How does a binder hold on to a surface where greasy side chains, charged groups and exposed backbone lie side by side? That was the problem posed by a patch of helices and loops on our target, the regulatory protein NPR central domain-containing protein from Aegilops tauschii subsp. strangulata.

The target sequence was: LAPCHTCELCKQLAGMVEKASIEDVMKVLMASRKQDLHQLWNTCSHLVAKSGLPPEVLAKHLPLDVVAKIDDLRLKSSMSRRS

The starting nanobody was: QVQLQESGGGSVQPGGSLTLSCAASGYSFRRLALGWFRQAPGKENEGVAAIGAGGGDATYADSVKGRFTISRDNAKDTVYLRMNSLKPEDTAIYYCASSVRPSLRPSDYDYWGQGTQVTVSS

Co-folded model of the target and the binder:
């Protein structure tokens, strides 16, 4: 997979998910794990974490191990949140 | 946290029109799908209309197609249900709800408003 094409596509996808539905963010999140796209994973996981959807709602749409990672990200973000 | 508040209900004669509004507060309204549901006395909660986060992908129950229009204004964090050609069978409590994806199934929805009464009678 060509490095420069992959970099440009990931940048465009990151921009698109910033405005996307939470459903589409979740789809991209799962695809980013399958394709090992770390930057896109980080972008989408933070967007899901910011959504305010509680773990029981997330579990209806995401695997439990992913829900656990989102919950952990929320805890770390709240502890390190700047004042 | 997500809060949904319906308004615009009331009484109207058959053939009349009403527009319901659902104001949302909290995170990520723009990223959530929204739907309108209704429950008449003695009947199950049924989906009326649903709209995707981007404002596309509107879907409608067969009983309201051509008469009802769902829309959203993400700048105002509000979803609307414009109801035309109202019939007595449209009488119900109407609820706004939000979910990850648009659907006419009540079980797919996570957040619900308190409802607004629509009465169609002559």
């Amino acid at each position: 997979l060509a490095p420069c094409h992959t970099c440009e596509l990931c940048k465009q996808l990151a921009g698109m998910v910033e405005k996307a539905s939470i459903e589409d963010v979740m789809k991209v999140l799962m695809a980013s794990r399958k394709q090992d796209l770390h930057q896109l994973w980080n972008t989408c996981s933070h967007l899901v974490a910011k959504s305010g959807l509680p773990p029981e709602v997330l579990a209806k749409h995401l695997p439990l191990d992913v829900v656990a990672k989102i919950d952990d990200l929320r805890l770390k973000s709240s502890m390190s949140r700047r004042s | 946290q997500v809060q949904l508040q319906e308004s615009g209900g009331g009484s109207v004669q058959p053939g009349g029109s009403l527009t319901l509004s659902c104001a949302a507060s909290g995170y990520s309204f723009r990223r959530l799908a929204l739907g309108w549901f209704r429950q008449a006395p003695g009947k199950e909660n049924e989906g009326v209309a649903a709209i995707g986060a981007g404002g596309g992908d509107a879907t409608y129950a067969d009983s309201v197609k051509g008469r009802f229009t769902i829309s959203r204004d993400n700048a105002k964090d509000t979803v609307y249900l414009r109801m035309n050609s109202l019939k007595p069978e449209d009488t119900a409590i109407y609820y706004c709800a939000s979910s990850v994806r648009p659907s006419l199934r009540p079980s797919d929805y996570d957040y619900w408003g308190q409802g607004t009464q629509v009465t169609v009678s002559s």

Numbering runs sequentially along each chain, not by an antibody scheme. Every structure and outcome here was computed, and none was measured. A script chose the replacements, applying them to the best design so far, the baseline.

Predicted engagement of the target by the Y27E + V100Y variant waned sharply. In the binder, Tyr27 of CDR1 had rested on target Ser51, and Val100 of CDR3 against target Ile22, Glu23, Met26 and His61. The variant could not be placed reliably, so either the new charge or the added bulk might have been responsible.

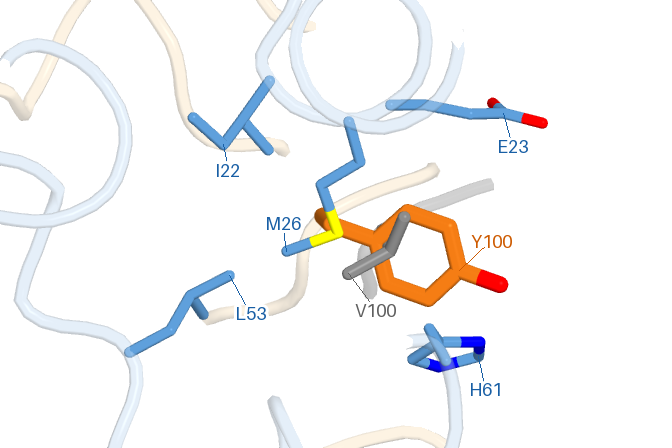
V100Y is shown near target Ile22, Glu23, Met26 and His61, with the old side chain gray, the new one orange and target residues blue. Throughout, dashed lines are the polar contacts of just the one model drawn; the description keeps to bonds found in a majority of the models.

With R101N + D110W in CDR3, the complex was predicted to be about as stable as before. Binder Asn101 only grazed target Glu23, where arginine had packed. Trp110 gave up a salt bridge to target Lys60 but lay against Pro54 as well as Val57, perhaps a compensating trade. The baseline stayed.

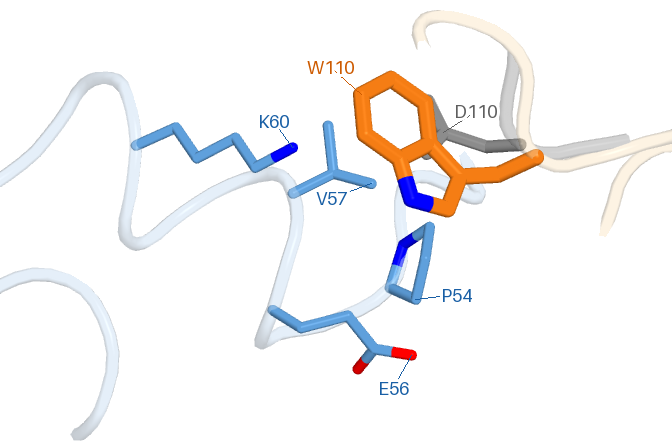
D110W is shown near target Pro54, Val57 and Lys60, with the old binder laid onto the new pose.

For Y27Q + R101S, the predicted call was little effect on binding. Binder Gln27 merely brushed target Lys50, Ser51 and Gly52, while Ser101 replaced packing against target Glu23 with a hydrogen bond. Neither original side chain seemed indispensable, but the pair was not kept.

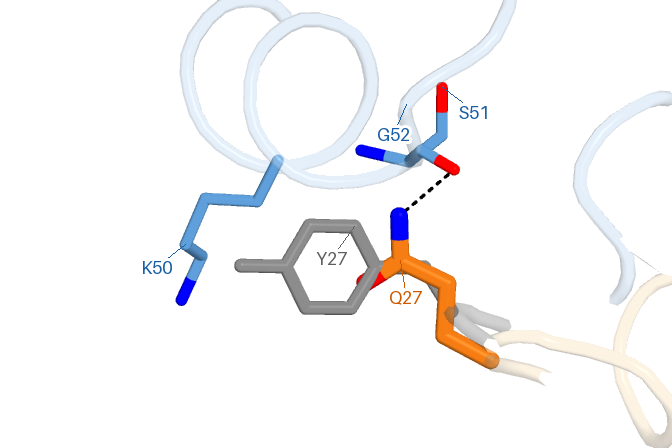
Y27Q is shown beside target Lys50, Ser51 and Gly52.

The D110E variant showed essentially unchanged predicted binding and was set aside. The longer acid still touched target Val57 but lost the salt bridge to Lys60, suggesting that this bridge contributed little at that stage.

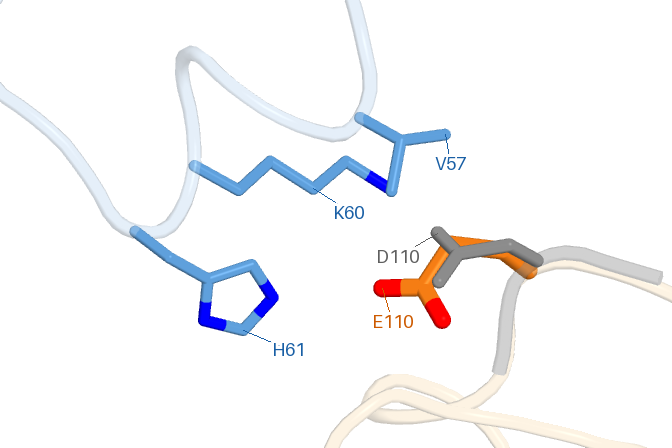
D110E is shown with target Val57, Lys60 and His61.

As for A53I + R101N, predicted binding worsened greatly. Binder Ala53 in CDR2 had sat against target Ser21, and Arg101 against target Glu23; now no dependable arrangement emerged. Since R101N had been tolerated in another pairing, crowding by the branched isoleucine was the likelier cause, though it was not tested alone.

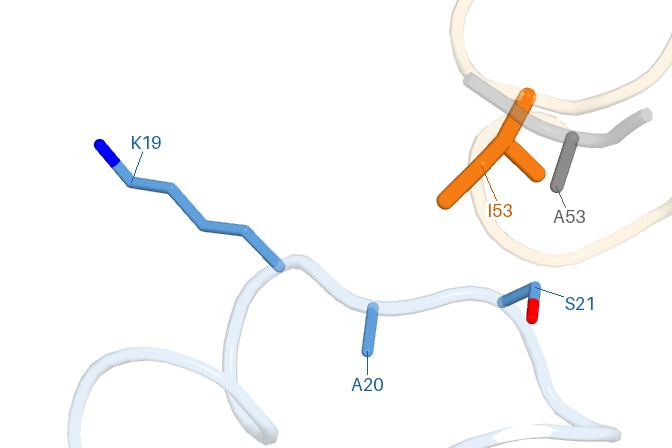
A53I is shown beside target Lys19, Ala20 and Ser21.

Y111Q left the nanobody a stronger predicted binder and became the baseline. This CDR3 tyrosine had leaned on target Leu53 and Pro54, whereas glutamine scarcely reached Pro54. The contacts did not explain the gain.

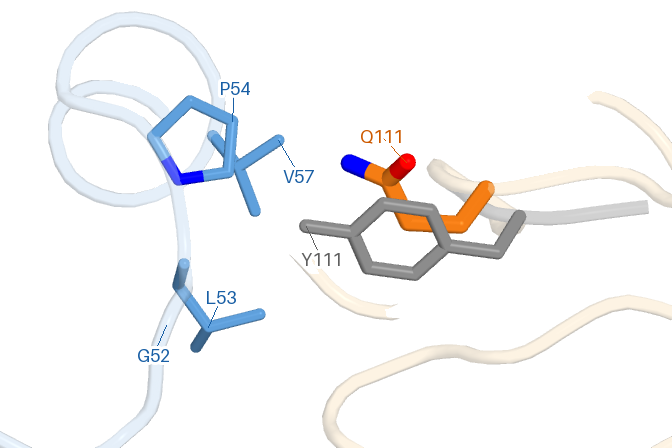
Y111Q is shown with target Leu53, Pro54 and Val57.

Modelled engagement by the variant carrying V100Y alone waned steeply. The binder's valine had fitted against target Ile22, Met26 and His61, and with tyrosine no trustworthy complex was found. The spot probably lacked room for an aromatic ring, which could also account for the first variant's result.

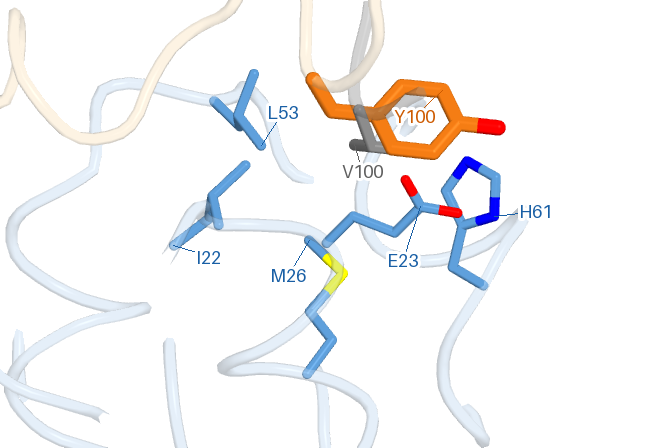
V100Y is shown among target Ile22, Met26, Leu53 and His61.

Once the binder acquired R31G, the complex was expected to be less stable. Arg31 in CDR1 had hydrogen-bonded to the backbone of target Val17, Glu18 and Ala20, packed against Ser21, Ile22 and Leu47, and paired its own backbone with that of Ile22. Arginine suits such a site because its tip can donate to several carbonyls at once. Glycine has no such reach, and the variant's placement became uncertain.

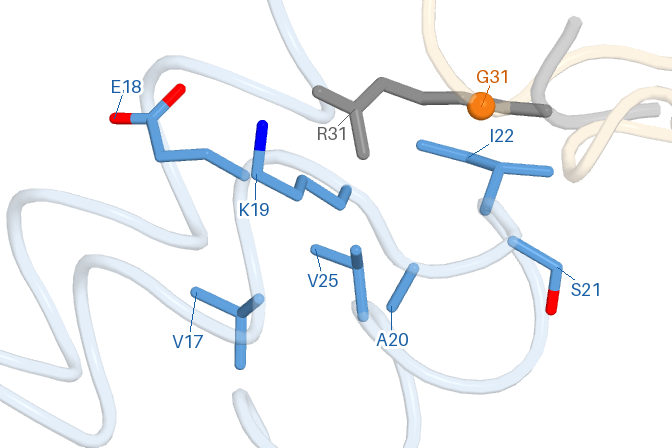
R31G is shown with target Val17, Glu18, Ala20 and Ile22.

For F29I + P102S, the predicted call was no real change, and the baseline stood. Neither binder position, in CDR1 and CDR3 respectively, touched the target consistently before or after. Binder Arg30 gained a hydrogen bond to the backbone of target Glu18, without evident benefit.

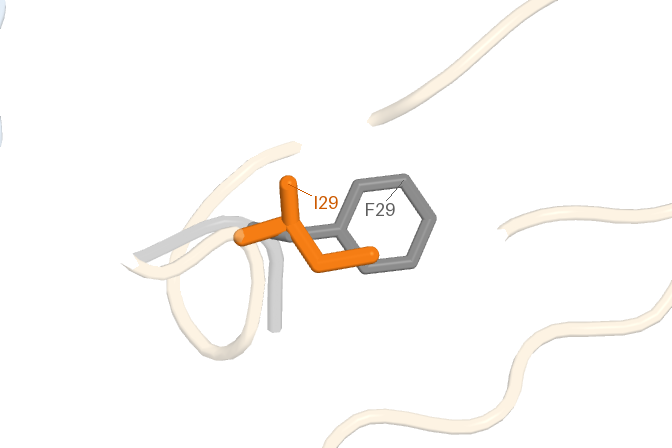
F29I is shown, with no target residue close enough to draw.

The Y27K + L32N variant showed greatly reduced predicted binding. In CDR1, Tyr27 had contacted target Ser51, and Leu32 had lightly touched target Ile22 and Leu53; afterwards the binder had no reliable placement. A polar asparagine may have suited those greasy neighbours poorly, but the lysine could equally have mattered.

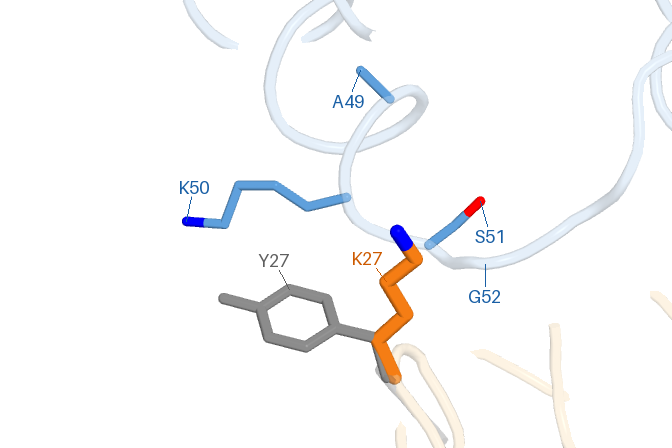
Y27K is shown near target Lys50, Ser51 and Gly52, with the variant laid onto the earlier design's pose.

In the case of F29I + Q111I, predicted binding improved, and both replacements were carried forward. Binder Ile111 settled against target Val57, where glutamine had only skimmed Pro54, although Tyr27 lost its contact with target Ser51. Binder position 29 still made no lasting contact. The hydrophobic pairing with Val57 was a plausible explanation, but Q111I was not isolated.

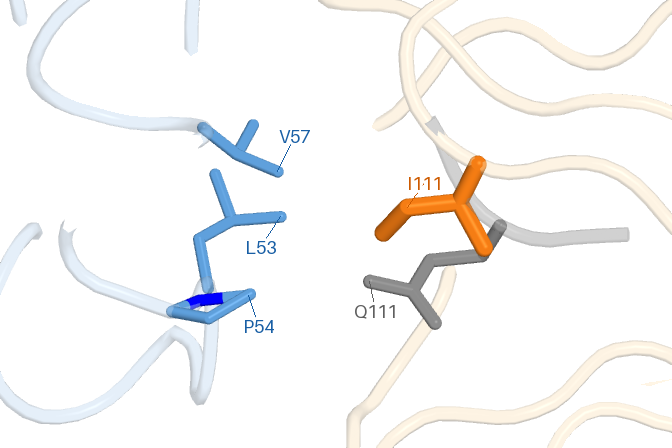
Q111I is shown with target Leu53, Pro54 and Val57.

D57E + S99G made the nanobody a stronger predicted binder, and both joined the baseline. Neither binder position, in CDR2 and CDR3 respectively, held the target steadily before or after. Elsewhere, binder Ser28 gained a backbone-to-backbone hydrogen bond with target Ser51, and Val100 lost touch with target Met26. The loops may have resettled, through either replacement or both.

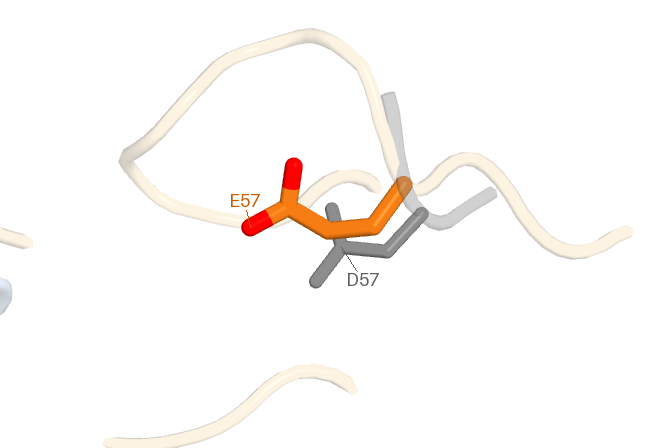
D57E is shown, with no target residue near enough to draw.

Computed engagement by the R31T variant waned. Binder Thr31 kept the backbone bond and packing with target Ile22, but lost arginine's bonds to Val17, Glu18 and Ala20, presumably being too short. The binder shifted, and its Ser28 paired with target Lys50 instead of Ser51.

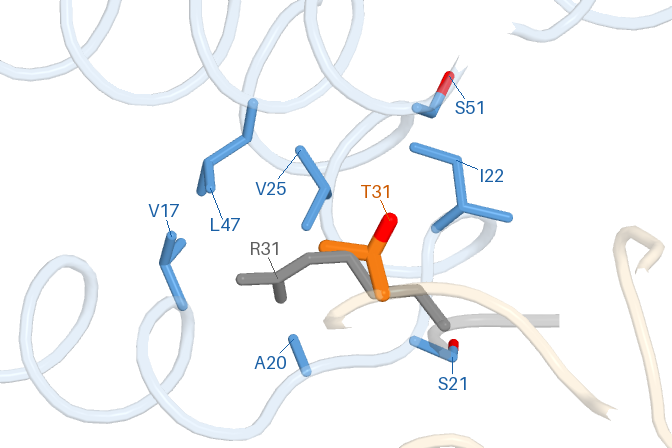
R31T is shown with target Val17, Ala20, Ile22 and Leu47.

With L32W + V100P, the complex was predicted to be far less stable. Binder Trp32 met target Ile22 and Leu53, as leucine by then did, while Pro100 kept target His61 but exchanged Ile22 for Glu23. Binder Val2 and Tyr27 lost their packing on the target loop from Gly52 to Pro54. Tryptophan's bulk or proline's rigidity could have disturbed the fit.

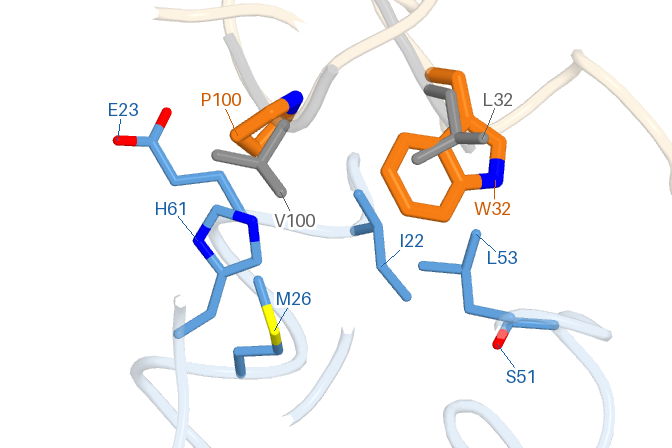
L32W + V100P is shown with target Ile22, Glu23, Leu53 and His61.

For D110Y, the predicted call was much weaker binding. In this baseline, binder Asp110 had a salt bridge to target Lys60 and a hydrogen bond to His61. Tyrosine lost both, lying against Pro54 and Val57, and CDR1 contacts rearranged. Tryptophan had been tolerated here alongside R101N, so the aspartate perhaps mattered more once it also engaged His61.

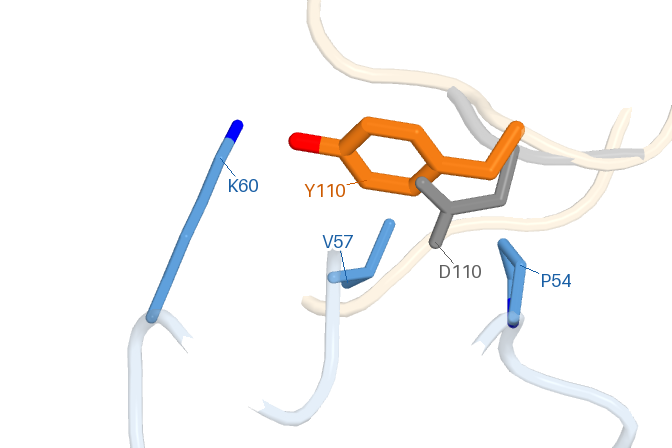
D110Y is shown near target Pro54, Val57 and Lys60, with the old binder laid onto the new pose.

The R31W variant showed severely reduced predicted binding. Binder Trp31 spread over target Ile22, Leu47, Lys50 and Ser51 and kept bonds to the Glu18 and Ile22 backbone, but those to Val17 and Ala20 vanished. Binder Ile111 also left target Val57. Broad packing apparently could not replace arginine's hydrogen bonds.

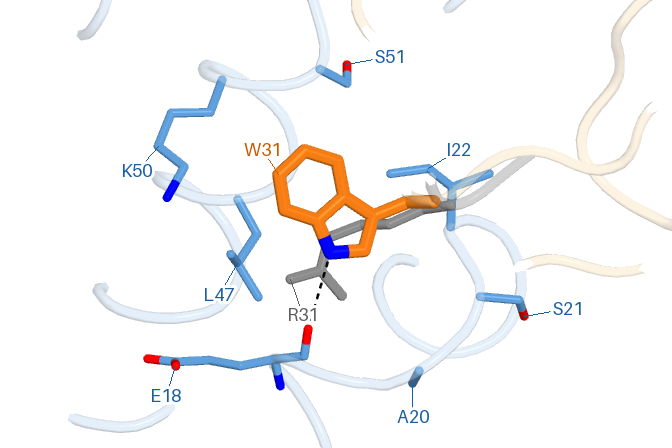
R31W is shown with target Glu18, Ile22, Leu47 and Ser51.

The best design therefore carried F29I + D57E + S99G + Y111I relative to the start. It was predicted to bind far better, with moderate confidence in the modelled interface.

Its sequence was: QVQLQESGGGSVQPGGSLTLSCAASGYSIRRLALGWFRQAPGKENEGVAAIGAGGGEATYADSVKGRFTISRDNAKDTVYLRMNSLKPEDTAIYYCASGVRPSLRPSDYDIWGQGTQVTVSS

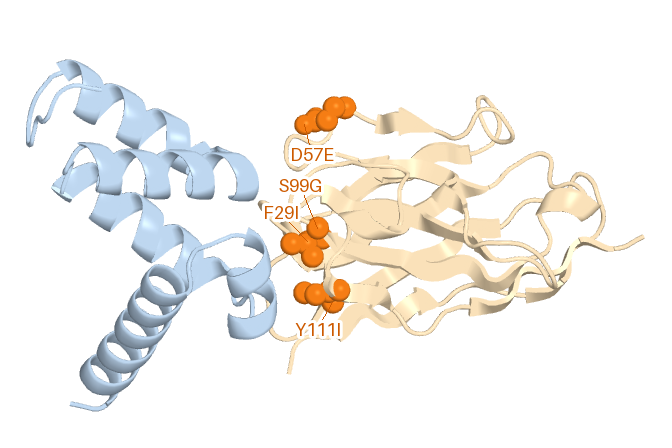
The whole final complex is shown with the target pale blue, the binder pale orange and side chains that differ from the start as orange spheres.

So what did this target want? The predictions favored arginine at binder position 31, reaching the backbone of target Val17, Glu18 and Ala20, and a compact valine at 100 against target Ile22 and His61. In the final setting they favored aspartate at 110, facing target Lys60 and His61. At 111, glutamine did better than tyrosine, and the best design placed isoleucine against target Val57.

Less certainly, because the evidence came from pairs, they favored keeping the binder's small Ala53 and aliphatic Leu32, and adopting Glu57 with Gly99. What they argued against was shortening binder Arg31, or putting an aromatic ring at 31, at 100 or, once its polar contacts had formed, at 110.